Mutations in a minibinder against ribosomal protein bS6

A tryptophan, the only one in the target sequence, lies on a strand of the site considered here, among methionines, tyrosines and arginines. The target is small ribosomal subunit protein bS6 from Desulforudis audaxviator, and the binder is a helical miniprotein of 93 residues.

Target sequence: MRQYEVMYILKPDLEDEESTQLIEKFSKIITDRDGEITELNRWGKRRLAYEIKDYREGHYVVMKCRAEHAAAQELDRVFRITDGLLRHMIIRED

Starting binder: MEEIIKKLESIKVSLNALKKSGSYPEEDADKAIDLINKSIELLKEEPSEELLNKYARIRMELDKVEAQGGSVPPLDEFRKILEAQYEKVKAAQ

Computed backbone of the complex, before any changes:
Amino acid sequence: MRQYEVMYILKPDLEDEESTQLIEKFSKIITDRDGEITELNRWGKRRLAYEIKDYREGHYVVMKCRAEHAAAQELDRVFRITDGLLRHMIIRED
Amino acid sequence: MEEIIKKLESIKVSLNALKKSGSYPEEDADKAIDLINKSIELLKEEPSEELLNKYARIRMELDKVEAQGGSVPPLDEFRKILEAQYEKVKAAQ
Repeated sequence: MRQYEVMYILKPDLEDEESTQLIEKFSKIITDRDGEITELNRWGKRRLAYEIKDYREGHYVVMKCRAEHAAAQELDRVFRITDGLLRHMIIRED
Repeated sequence: MEEIIKKLESIKVSLNALKKSGSYPEEDADKAIDLINKSIELLKEEPSEELLNKYARIRMELDKVEAQGGSVPPLDEFRKILEAQYEKVKAAQ
């Protein structure tokens, strides 16, 4: 088990329910693989540091978790194929 | 490397000036200065997956700073240097 910090930015025009479903989906990838979500912070809509795909705002989510490497890899794979994301980062803390 | 360090030091001077004039939030400016200091230390390390991860951390923290305090020209310069270093380390892997 390793500690990870995950940041992802959702499209600002997603409905609240859609955003919640995505957040739950990503969290479940970790918990289904015997991982633990230690923090989940929804920062809300913020200006982007730079324009991404013609968006100047995004919904920032920061998640800290303990997970096996394989779970973090699966999360990364799912992030790459998810349409509602503008940006994602997964960082090993330890 | 000396050229990059000089640019990063100059960016810290600019951020301090913005902080003192009230043109940028003090906490966000201080955090950005800390990230620049960490970036200078990383210039001394040999390329590795661990170094790449350390640069990725700084990139994430800078995103957080700009999300809270906004973007200003000194931070744009820092980001350009940071992204160039990240890509250089990544290419060495």

All structures and outcomes here are predictions, with no affinity measurement behind them. Each mutant is made from, and compared with, the best design so far, called the incumbent. The first incumbent is the starting binder, which has no reliable placement on the target.

A67->Q, in the binder's third helix, ranks worse. Neither the alanine nor the longer, polar glutamine gives a trustworthy complex, so contacts cannot explain the loss.

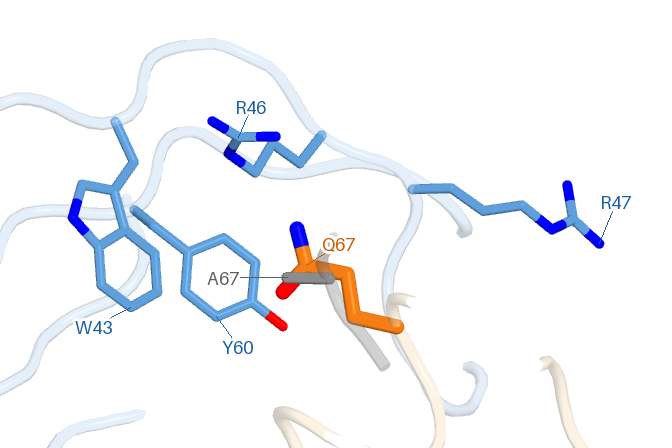
Binder mutation A67->Q, with the old side chain in gray, the new one in orange and target W43, R46, R47 and Y60 in blue. Each close-up shows one of several predicted models, with close polar atoms joined by dashes; some don't hold up in repeat predictions, and the text doesn't count them.

With N53->E, earlier in the same helix, predicted affinity falls. A neutral amide becomes an acid, but the binder's placement is uncertain before and after, and the cause remains open.

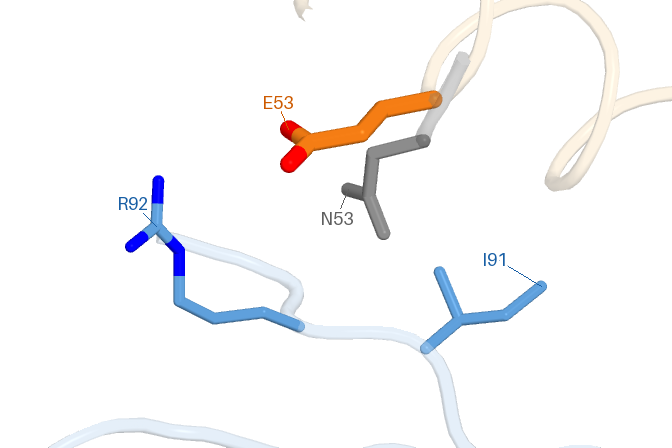
Binder mutation N53->E with target I91 and R92.

Q68->V, also in the third helix, leaves the ranking about level. The valine grazes target W43 and R46, while the glutamine has no dependable contacts to compare. So light a touch apparently adds little, and the mutation is not kept.

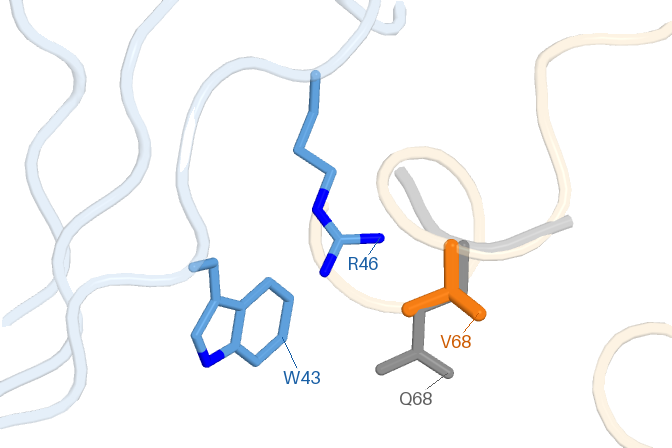
Binder mutation Q68->V with target W43 and R46.

A67->I comes out behind in the prediction, again without a settled complex. Both a polar and a hydrophobic replacement do worse than alanine, which suggests that size matters at this position.

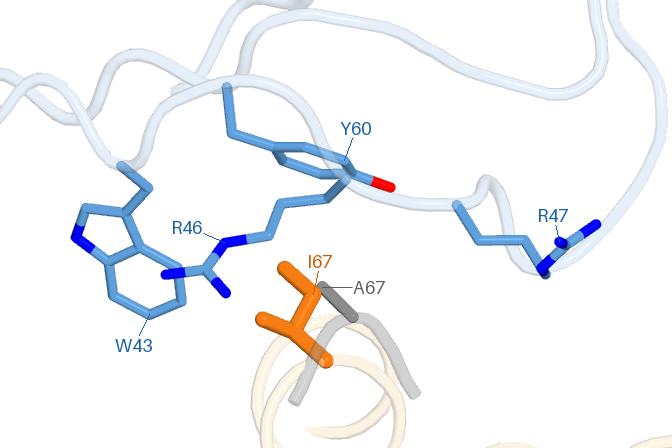
Binder mutation A67->I with target W43, R46, R47 and Y60.

When the third helix takes E61->S, computed binding goes down. Neither version docks convincingly. Serine favors a helix less than glutamate does, which is a possible cause, though no contact evidence supports it.

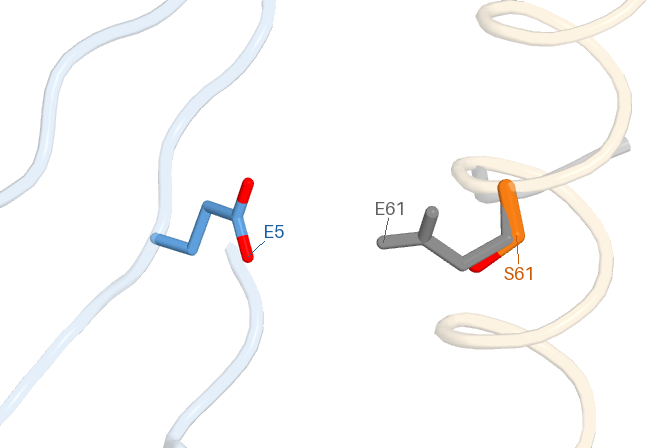
Binder mutation E61->S with target E5.

With E66->Q, the modelled interface improves. Where the glutamate version has no reliable placement, this third-helix glutamine rests against A49 in a target loop. The two side chains are nearly the same shape, so the likely benefit is the loss of charge: an amide costs less to shield from water beside a methyl group. This mutant becomes the incumbent.

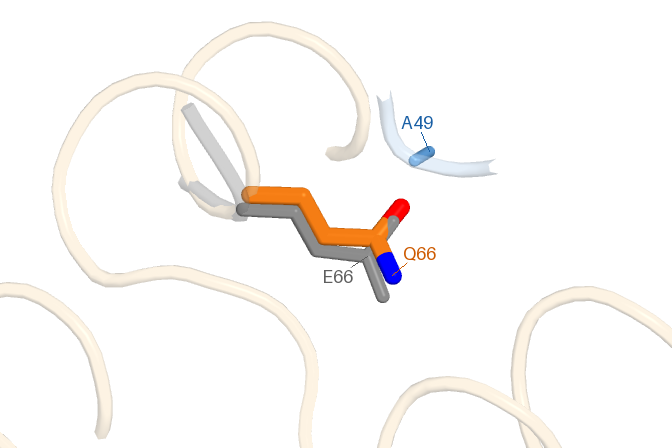
Binder mutation E66->Q with target A49.

A56->T, in the third helix, makes no real difference to predicted affinity. Alanine and threonine both lie against target I91, and the added methyl and hydroxyl find no new partner. The incumbent keeps its alanine.

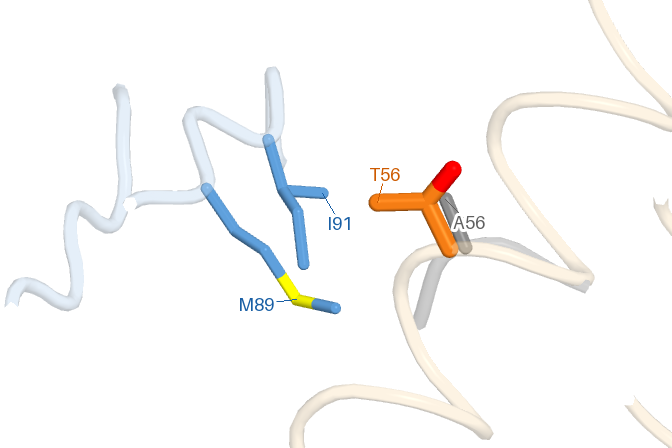
Binder mutation A56->T with target M89 and I91.

The Q68->K mutant ranks about the same as the incumbent. Glutamine only brushes target R46, whereas lysine leans on target W43, and binder R79 gains contact with target A49. Lysine can lie favorably along an aromatic ring, but like valine it brings no net gain here and is not carried forward.

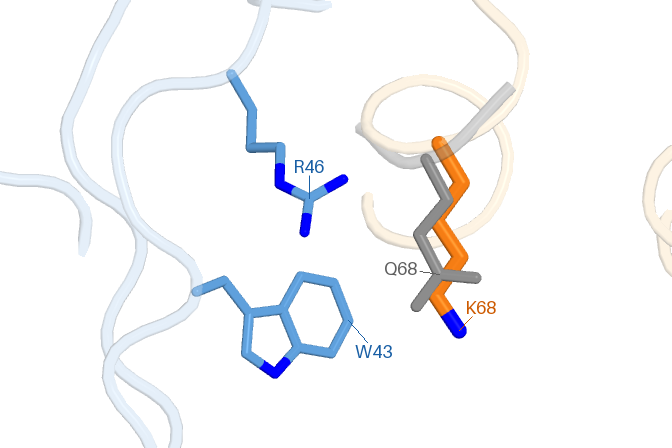
Binder mutation Q68->K with target W43 and R46.

On making D63->I in the third helix, predicted affinity rises. The aspartate touches target M7 and forms a salt bridge with target R87. Isoleucine gives up that bridge and nestles against target M7, R87 and M89. Binder K64 also reaches target M7, and binder R79 is no longer close to the like charge of target R87. The methionines and the aliphatic stem of the arginine probably form a patch better suited to a hydrophobic side chain than to a partly buried acid. I63 joins Q66 in the incumbent.

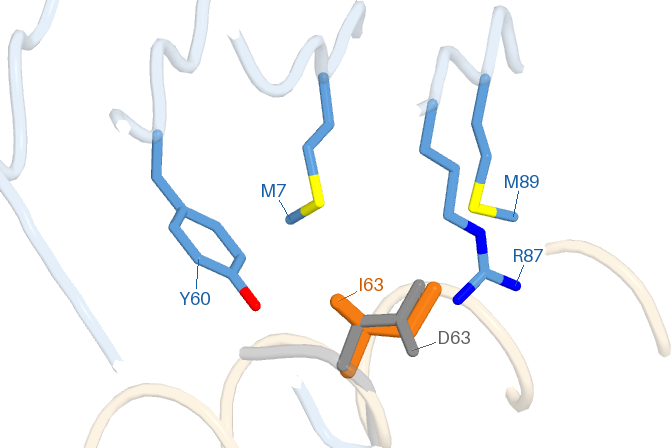
Binder mutation D63->I with target M7, Y60, R87 and M89.

E26->K, in the second helix, leaves computed binding essentially unchanged. Neither residue holds a lasting contact with the target. A salt bridge appears elsewhere, between binder R57 and target E93, without evident benefit, and E26 stays.

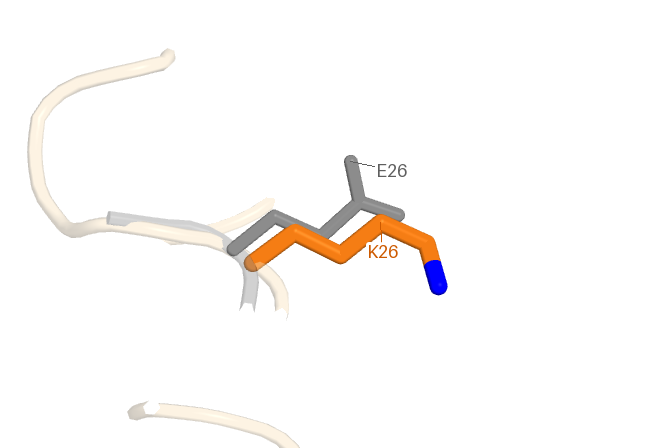
Binder mutation E26->K, with no target residue near enough to draw.

D28->Y, in that same helix, comes out slightly ahead in the prediction. Neither aspartate nor tyrosine engages the target steadily, so the contacts do not account for this small gain. Y28 is carried forward.

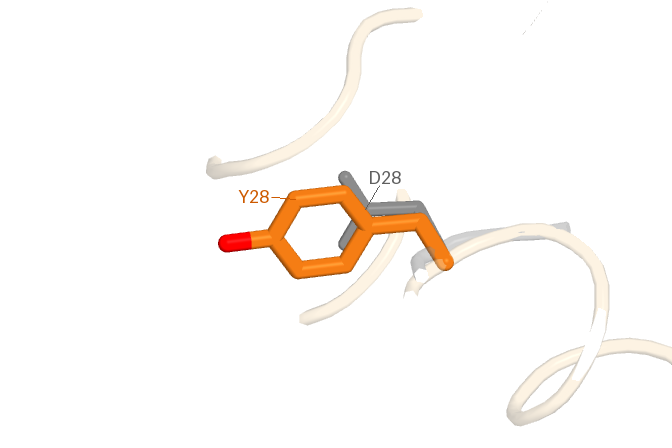
Binder mutation D28->Y, too far from the target for any of its residues to appear.

E61->N ranks level with the incumbent. The glutamate sits near the like charge of target E5, and asparagine removes that pairing without making a steady contact of its own. Binder R57 gains a salt bridge to target E93, while binder E50 loses its bridge to target R92. These changes may cancel, and E61 remains. Neither serine nor asparagine shows any advantage in removing this charge.

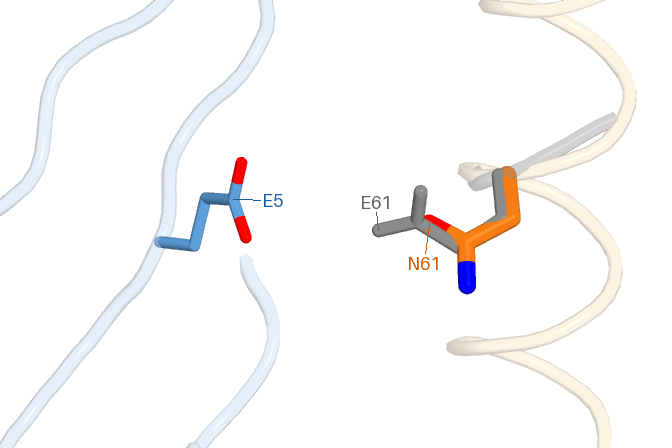
Binder mutation E61->N with target E5.

With R79->Y, in the fourth helix, the modelled interface deteriorates sharply. Arginine lies against target loop residue Y50. Tyrosine keeps that contact and adds hydrogen bonds to target Y50 and R87. Binder R57, R59 and I63 gain packing against target E5, M89 and Y60 respectively, but I63 parts from target R87. The added contacts make the size of the loss hard to explain. Perhaps arginine's positive, flexible side chain suits the target's aromatic ring better than another ring does.

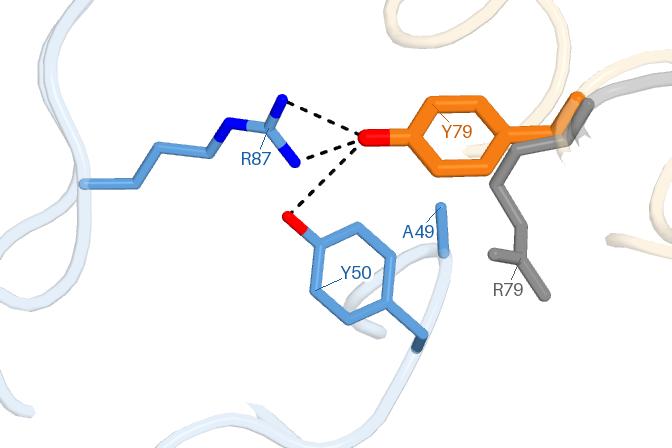
Binder mutation R79->Y with target A49, Y50 and R87.

For I63->A, computed binding goes down. Alanine only skims target M7 and R87 and no longer reaches M89, and the bridge from binder E50 to target R92 is lost. Since isoleucine outranks both aspartate and alanine, the position seems to need hydrophobic bulk as well as freedom from charge.

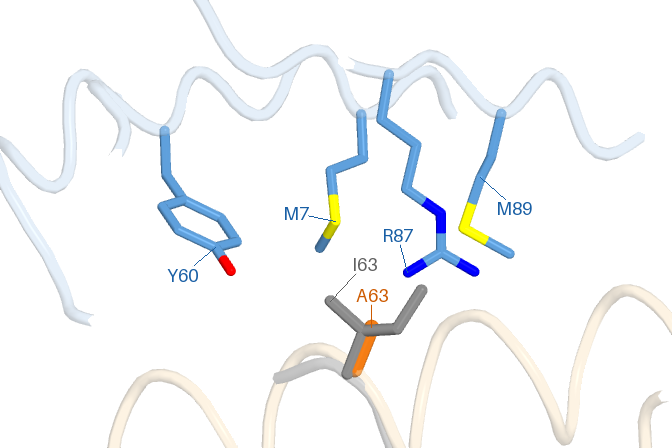
Binder mutation I63->A with target M7, Y60, R87 and M89.

M60->L, in the middle of the third helix, ranks slightly worse. Both side chains lie against target E5, M7, M89 and I91, but binder E50 loses its bridge to target R92 and binder K64 leaves target M7. Branched leucine may fit the sheet a little less easily than flexible methionine, shifting the helix. M60 is retained.

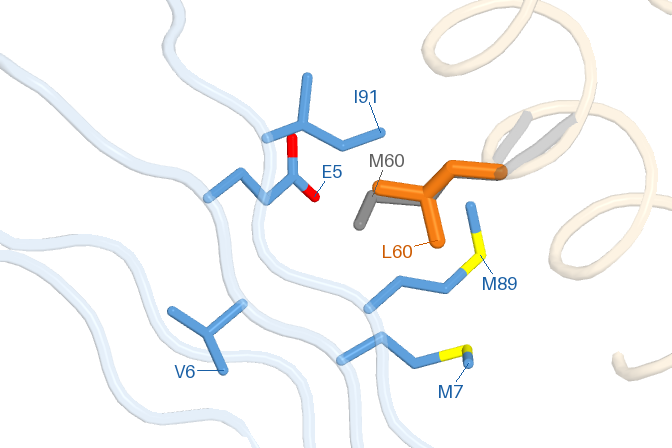
Binder mutation M60->L with target E5, V6, M7, M89 and I91.

With R79->F, predicted affinity falls steeply. Phenylalanine meets target Y50 as arginine does, and binder A67 gains a backbone hydrogen bond with target R46. However, binder E50 approaches the like charge of target D94, and binder I63 again loses target R87. Both aromatic replacements remove a positive charge and disturb I63, which suggests that R79 helps set how the whole binder sits.

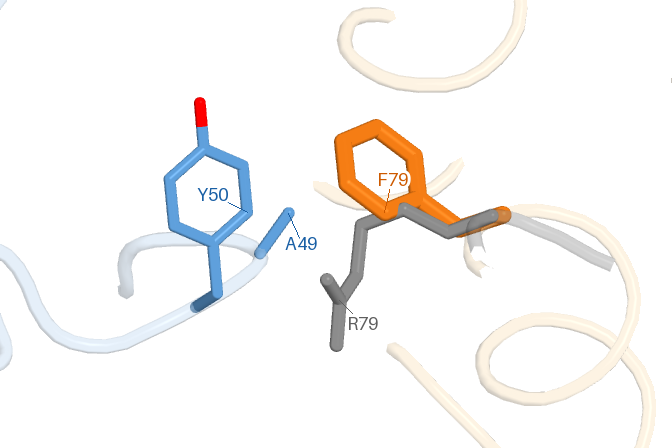
Binder mutation R79->F with target A49 and Y50.

A56->G comes out ahead in the prediction. Alanine presses on target I91, whereas glycine makes only glancing contact with target M89 and I91, and binder R59 now settles against M89. Removing the side chain may let the helix lie closer to the sheet. Threonine is tolerated here, so a small change in seating is likelier than relief of a serious clash. G56 is kept.

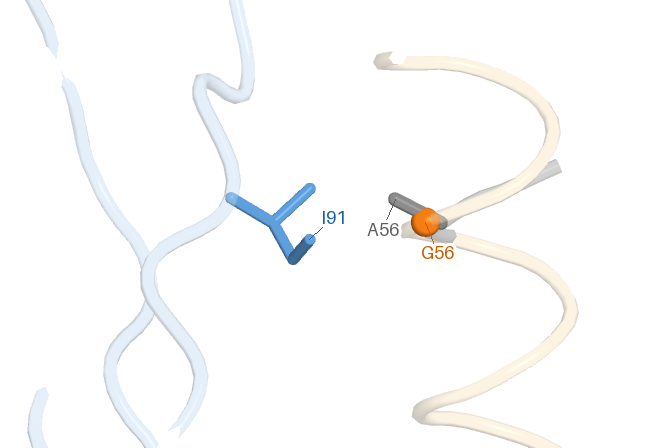
Binder mutation A56->G with target I91.

The best design overall carries D28->Y, A56->G, D63->I and E66->Q. It ranks far better than the start, and its interface is predicted with confidence.

Final binder: MEEIIKKLESIKVSLNALKKSGSYPEEYADKAIDLINKSIELLKEEPSEELLNKYGRIRMELIKVQAQGGSVPPLDEFRKILEAQYEKVKAAQ

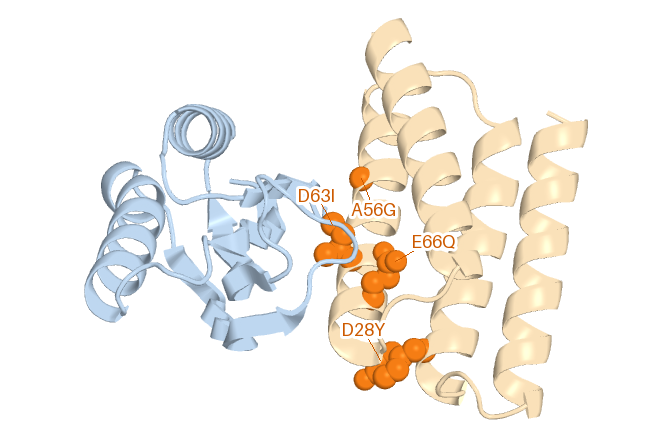
The final complex, with the target in pale blue, the binder in pale orange and side chains that differ from the start as orange spheres.

The predictions favor a helix laid across the target's sheet, with a hydrophobic center over target M7, M89 and I91. Binder M60 spans that patch, with methionine slightly preferred to leucine. Position 63 does best with a bulky hydrophobic residue, and in the final complex I63 meets target M7 and R87 while binder R59 covers M89. Glycine is favored at binder position 56, neutral glutamine at 66 beside target A49, and arginine at 79 against target Y50. Binder A67 lies against target Y60 and probably should stay small, although its replacements are tested only without a reliable placement.

Around this center, the final model has salt bridges from binder E50 to target R92, binder R57 and K64 to target E5, and binder E83 to target R87. Binder N53 hydrogen bonds to the backbone of target R92, and binder K64 and Q68 lie against target W43. The bridges are not tested individually, and position 68 appears tolerant.

The predictions argue most strongly against tyrosine or phenylalanine at binder position 79. They also disfavor acids at 63 and 66, alanine at 63 and, on less certain structural grounds, glutamate at 53 and serine at 61. They give no reason to chase an extra hydrogen bond or salt bridge at the expense of the fit over the target's methionines.